Interviewer: What is the target, and where does the binder sit?

Designer: It is a DUF6440 domain-containing protein from Bacillota. An antibody Fv covers a patch of its strands and the loop running to its C-terminus.

Interviewer: The target sequence is: MFKKDSDKNKDSKKRFEEIHSENGVANGNRIIVDNETGVHYLFSWSGYSGGITPLLDKDGKPTIKPINE

The starting design is: VH: QVQLVQSGAEVKKPGESVKVSCKASGYTSTNKTIHWVRQAPGQGLEWMGWINIRDGKSQYNEKFKGRVTITADKSTSTAYMELSSLRSEDTAVYYCARTIRDDDYWGQGTTVTVSS VL: DIQMTQSPSSLSASVGDRVTITCKASQNIYKELAWYQQKPGKAPKLLISSASRLASGVPSRFSGSGSGTDFTLTISSLQPEDFATYFCQQNFQEPTTFGQGTKVEIK

How should we read the results?

Designer: Structures and binding effects are model predictions, so experiments might disagree. Numbering is sequential along each chain, with no antibody scheme. Binder residues are marked heavy or light; the rest are the target's. Initially, the heavy chain meets the tail, Ile67 to Glu69, while the light chain covers Ile19, His40 and Thr63 to Pro66.

Interviewer: What does the first trial, heavy R101Q in CDR-H3, do?

Designer: The modelled interaction is about the same. Heavy Arg101 has no consistent partner, and glutamine only grazes Glu69. The starting design remains the running best.

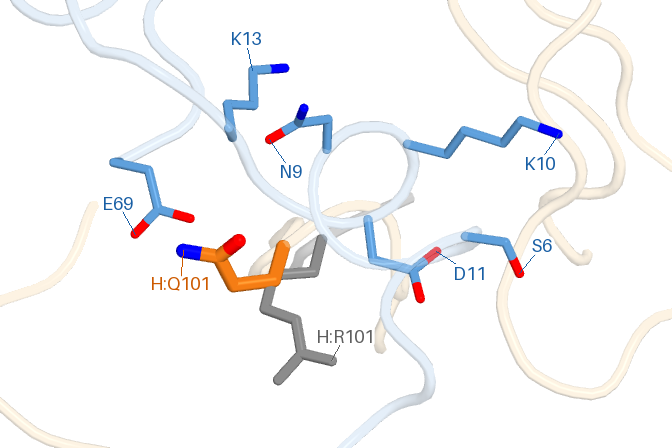
Heavy R101Q, with the old side chain gray, the new one orange, and target residues including Lys10, Asp11 and Glu69 blue. Throughout, dashed lines are the polar contacts of just the one model drawn; a bond that most other predictions lack is treated as absent in the text.

Interviewer: And heavy K32L, in CDR-H1?

Designer: The modelled interaction gets stronger, making this the running best. Lysine has no lasting contact, whereas leucine's backbone hydrogen-bonds to Glu69. Heavy Arg98 gains a salt bridge to Glu69, while light Arg53 loses both its bridge to Glu17 and its like-charge proximity to Lys13. Leucine may help indirectly, by settling the loop.

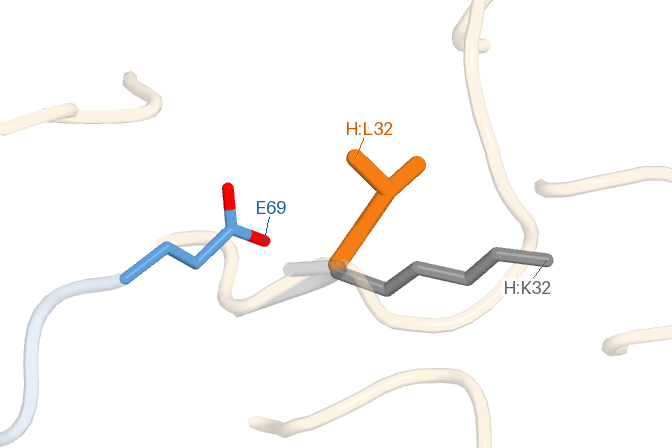
Heavy K32L with target Glu69.

Interviewer: What about its neighbour, heavy T33V?

Designer: The modelled interaction becomes much stronger, and the mutation is kept. Threonine only brushes Ile67 and Glu69; valine rests against both and forms a backbone hydrogen bond to Glu69. Heavy Trp50 also reaches Pro66. Swapping a hydroxyl for a methyl probably suits the nonpolar Ile67.

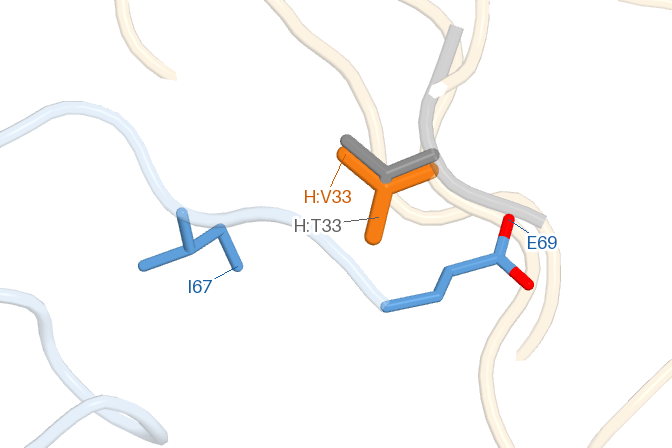
Heavy T33V with target Ile67 and Glu69.

Interviewer: How does light E94D, in CDR-L3, fare?

Designer: It greatly weakens the modelled interaction and is dropped. Both residues pair backbones with Ile64 and lie against Ile64, Lys65 and Pro66, and heavy Trp47 even gains contact with Pro66. The contacts don't explain why the shorter acid does worse.

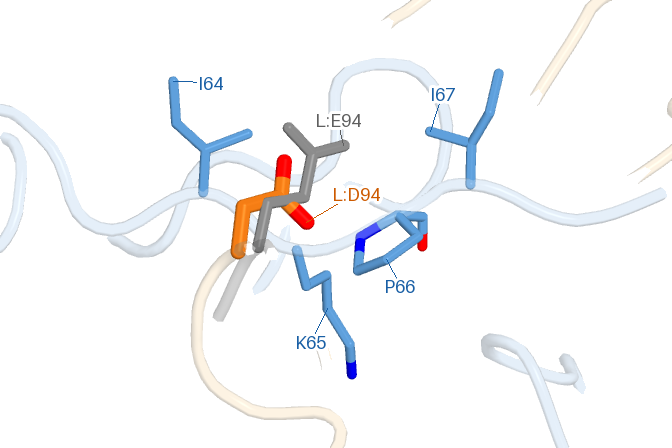
Light E94D with target Ile64, Lys65 and Pro66.

Interviewer: And light F92M, in the same loop?

Designer: The modelled interaction is much weaker, so phenylalanine stays. Its ring sits against His40, Leu55 and Thr63; methionine trades Leu55 for Ile19. Light Gln93 loses its hydrogen bond to Asp57, light Lys31 leaves Ile19, and heavy Trp50 leaves Pro66. A flexible chain may support this region less well than a flat ring.

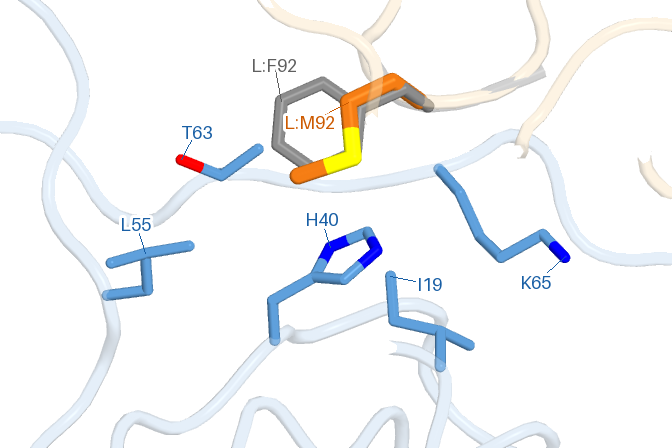
Light F92M with target Ile19, His40, Leu55 and Thr63.

Interviewer: What happens with heavy T99H, in CDR-H3?

Designer: This strengthens the modelled interaction and joins the running best. Histidine, like threonine, lies against Asn68 and pairs backbones with Glu69. Its ring might fit Asn68 more fully, but the unchanged contacts leave the reason open.

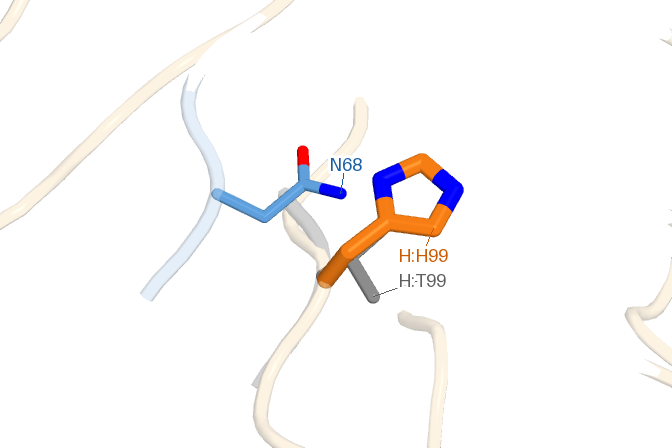
Heavy T99H with target Asn68.

Interviewer: And light E32Q, in CDR-L1?

Designer: The modelled interaction hardly changes, and glutamate stays. Glutamine keeps the Ile19 contact but loses those with His40 and Lys65, including the hydrogen bond and salt bridge. Light Lys31 also leaves Ile19, and light Phe92 leaves Leu55. The charge pair apparently adds little overall.

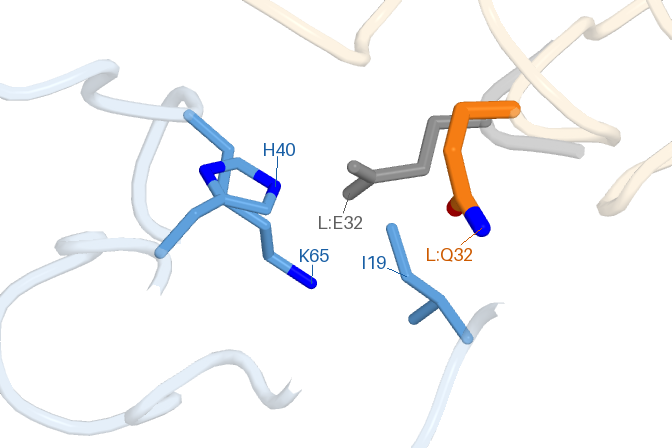
Light E32Q with target Ile19, His40 and Lys65.

Interviewer: What does heavy R98Y do in CDR-H3?

Designer: The modelled interaction gets far weaker, so arginine is retained. Tyrosine meets Asn68 in place of the salt bridge to Glu69, and the binder shifts. Heavy Ser29 and Val33 lose their hydrogen bonds to Glu69, though new contacts form along Pro66 to Asn68. The positive charge probably anchors the target's acidic end.

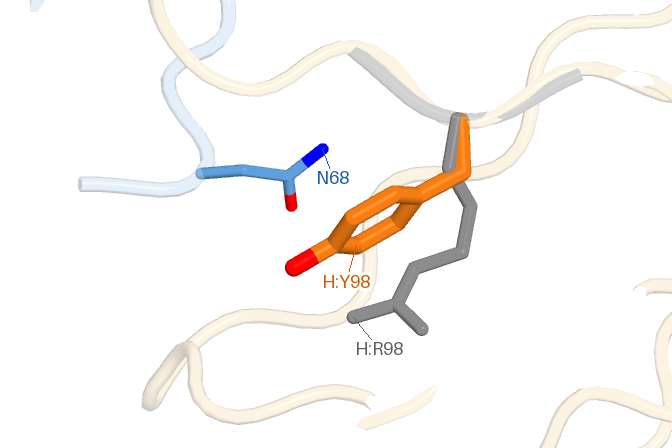
Heavy R98Y with target Asn68, the old binder laid onto the new pose.

Interviewer: How about light Y30F, in CDR-L1?

Designer: The modelled interaction holds level, leaving the running best unchanged. Either ring covers Ile19, His20 and Ile31, so the hydroxyl looks dispensable.

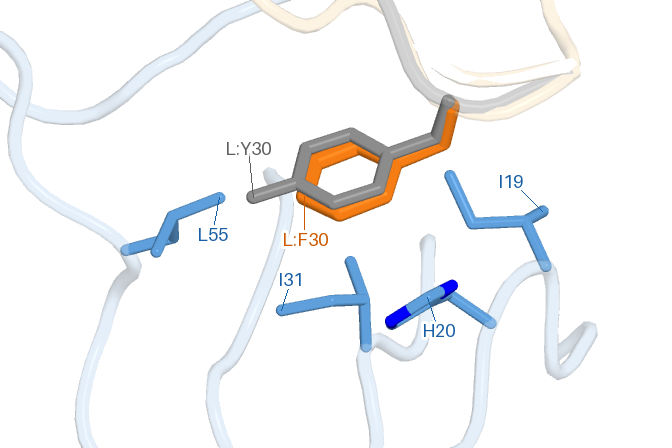
Light Y30F with target Ile19, His20 and Ile31.

Interviewer: And adding a hydroxyl with light F92Y?

Designer: It makes little difference to the modelled interaction and isn't adopted. Tyrosine keeps His40 and Thr63 but loses Leu55. Methionine also loses Leu55 and fares far worse, suggesting that the aromatic ring matters more than that contact.

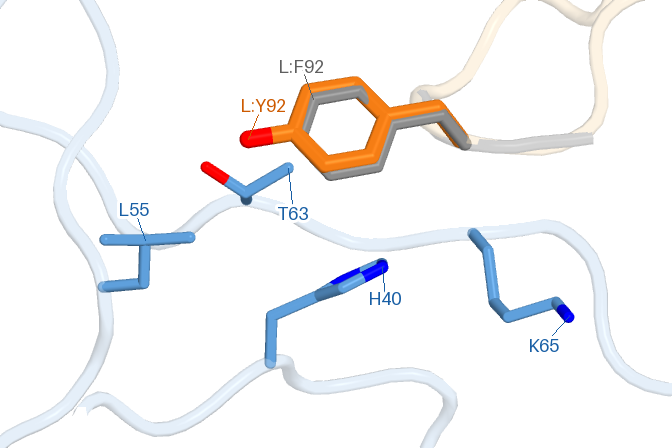
Light F92Y with target His40, Leu55 and Thr63.

Interviewer: What about light T96S, in CDR-L3?

Designer: The modelled interaction weakens, so threonine stays. It presses against Pro66, which serine only skims, although heavy Trp47 gains contact there. Threonine's methyl probably supplies useful nonpolar surface against the proline ring.

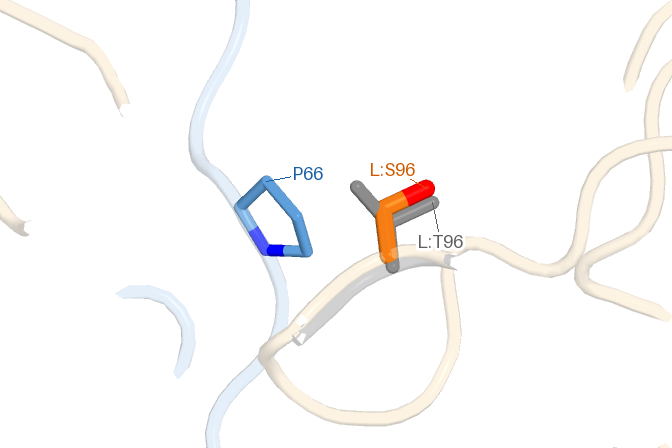
Light T96S with target Pro66.

Interviewer: How does heavy R101H compare?

Designer: The modelled interaction is essentially unchanged, and arginine remains. In the running best it brushes Lys10, Asp11 and Glu69; histidine instead hydrogen-bonds to the backbone of Ser12. That bond may merely replace one with water.

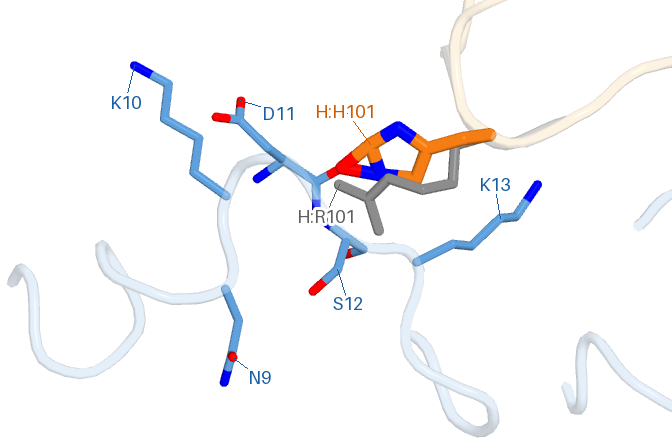
Heavy R101H with target Lys10, Asp11 and Ser12.

Interviewer: And light F92L?

Designer: A much weaker modelled interaction rules it out. Of phenylalanine's partners, leucine keeps only His40. The binder moves, light Glu32 loses its hold on His40, and light Lys31 leaves Ile19. Hydrophobicity alone seems insufficient without the ring's shape.

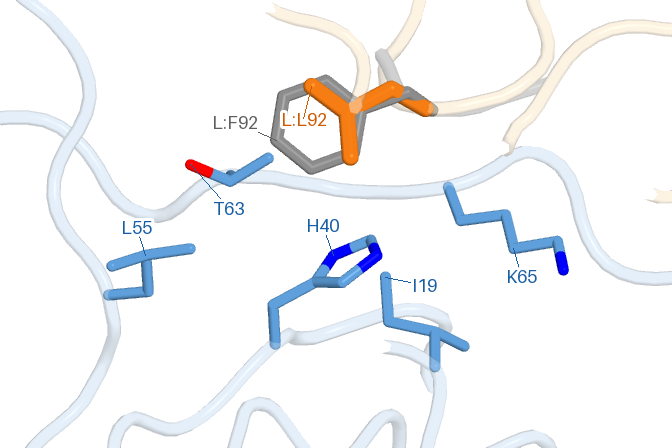
Light F92L with target Ile19, His40, Leu55 and Thr63.

Interviewer: What comes of heavy I100H, in CDR-H3?

Designer: The modelled interaction weakens sharply, so isoleucine is kept. It lies against Glu69, which histidine scarcely reaches, and heavy Ser29 loses its hydrogen bond to that residue. A branched nonpolar side chain may seat the glutamate better among its polar partners.

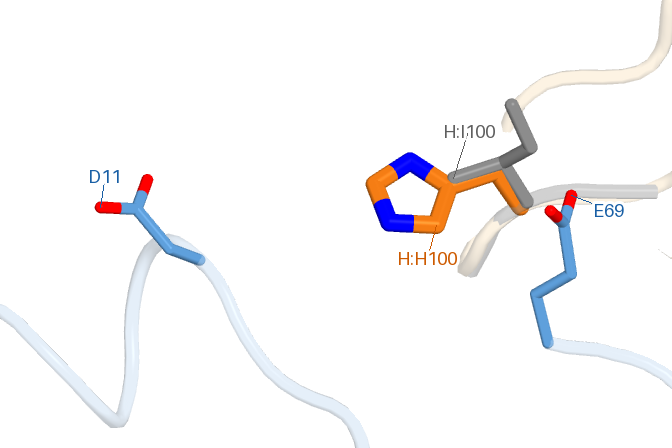
Heavy I100H with target Asp11 and Glu69.

Interviewer: What about light F92E?

Designer: The modelled interaction is far weaker, and the mutation is discarded. The binder can't be placed reliably, so its new contacts are unknown. A charge is plausibly ill suited to the ring's place beside His40, Leu55 and Thr63.

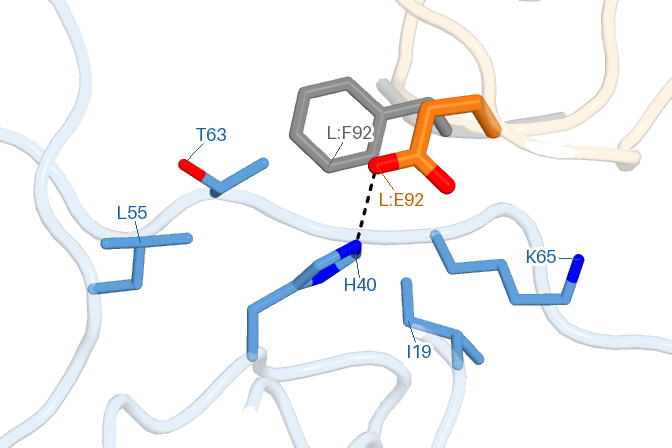
Light F92E with target His40, Leu55 and Thr63.

Interviewer: And next door, light N91L?

Designer: The modelled interaction stays about level, so asparagine remains. It grazes Lys65 and Pro66, while leucine settles against Pro66. The closer contact brings no evident benefit.

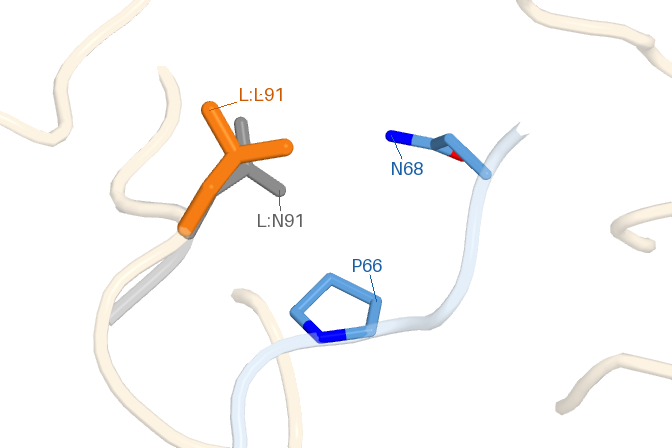
Light N91L with target Pro66 and Asn68.

Interviewer: How does light E32D do?

Designer: There is little change in the modelled interaction, and none to the running best. Aspartate keeps the Lys65 salt bridge but loses Ile19 and His40. Light Asn91 gains a backbone hydrogen bond to Lys65 and contact with Pro66, while light Lys31 leaves Ile19 and light Phe92 leaves Leu55. As with glutamine, the position appears tolerant.

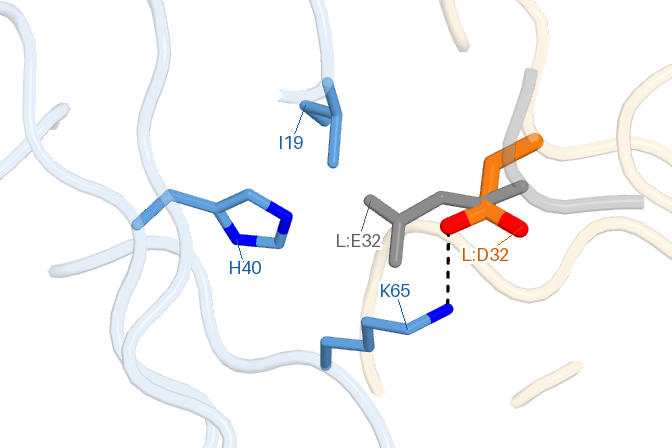
Light E32D with target Ile19, His40 and Lys65.

Interviewer: And light F92D?

Designer: The modelled interaction gets much weaker, so phenylalanine stays. No dependable placement emerges to compare with the ring's contacts at His40, Leu55 and Thr63. As with glutamate, exchanging an aromatic surface for a charge is the likely cost.

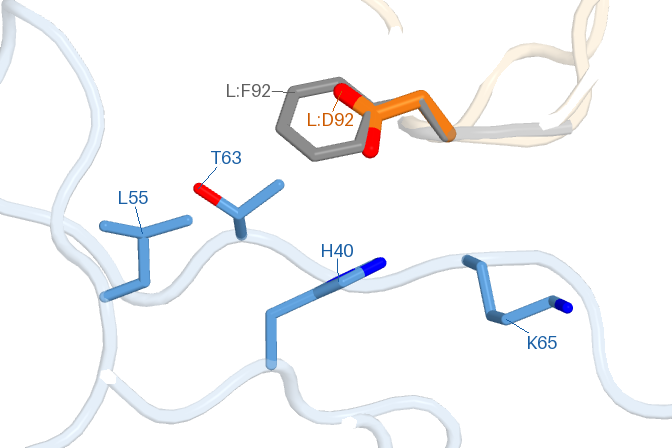
Light F92D with target His40, Leu55 and Thr63, the variant laid onto the earlier design's pose.

Interviewer: Which design is best overall?

Designer: The one carrying heavy K32L+T33V+T99H. Its modelled interaction is much stronger than the starting design's, and its interface is confidently predicted.

Its sequence is: VH: QVQLVQSGAEVKKPGESVKVSCKASGYTSTNLVIHWVRQAPGQGLEWMGWINIRDGKSQYNEKFKGRVTITADKSTSTAYMELSSLRSEDTAVYYCARHIRDDDYWGQGTTVTVSS VL: DIQMTQSPSSLSASVGDRVTITCKASQNIYKELAWYQQKPGKAPKLLISSASRLASGVPSRFSGSGSGTDFTLTISSLQPEDFATYFCQQNFQEPTTFGQGTKVEIK

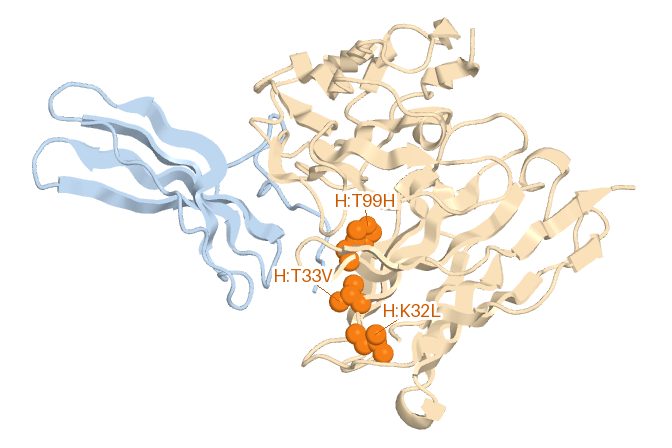
The final complex, with the target pale blue, the binder pale orange, and the side chains of heavy K32L+T33V+T99H as orange spheres.

Interviewer: What does this target want from a binder?

Designer: The predictions favor a heavy chain that holds the tail: nonpolar heavy Val33 against Ile67, heavy His99 against Asn68, and positive heavy Arg98 with aliphatic heavy Ile100 at Glu69. Heavy Leu32 may help indirectly. They also favor phenylalanine or tyrosine at light 92, the longer acid at light 94, and threonine's methyl at light 96 beside Pro66.

Heavy 101 and light 30, 32 and 91 tolerate the mutations tried. The predictions argue against nonaromatic replacements at light 92, trimming light 94 or 96, tyrosine at heavy 98 and histidine at heavy 100.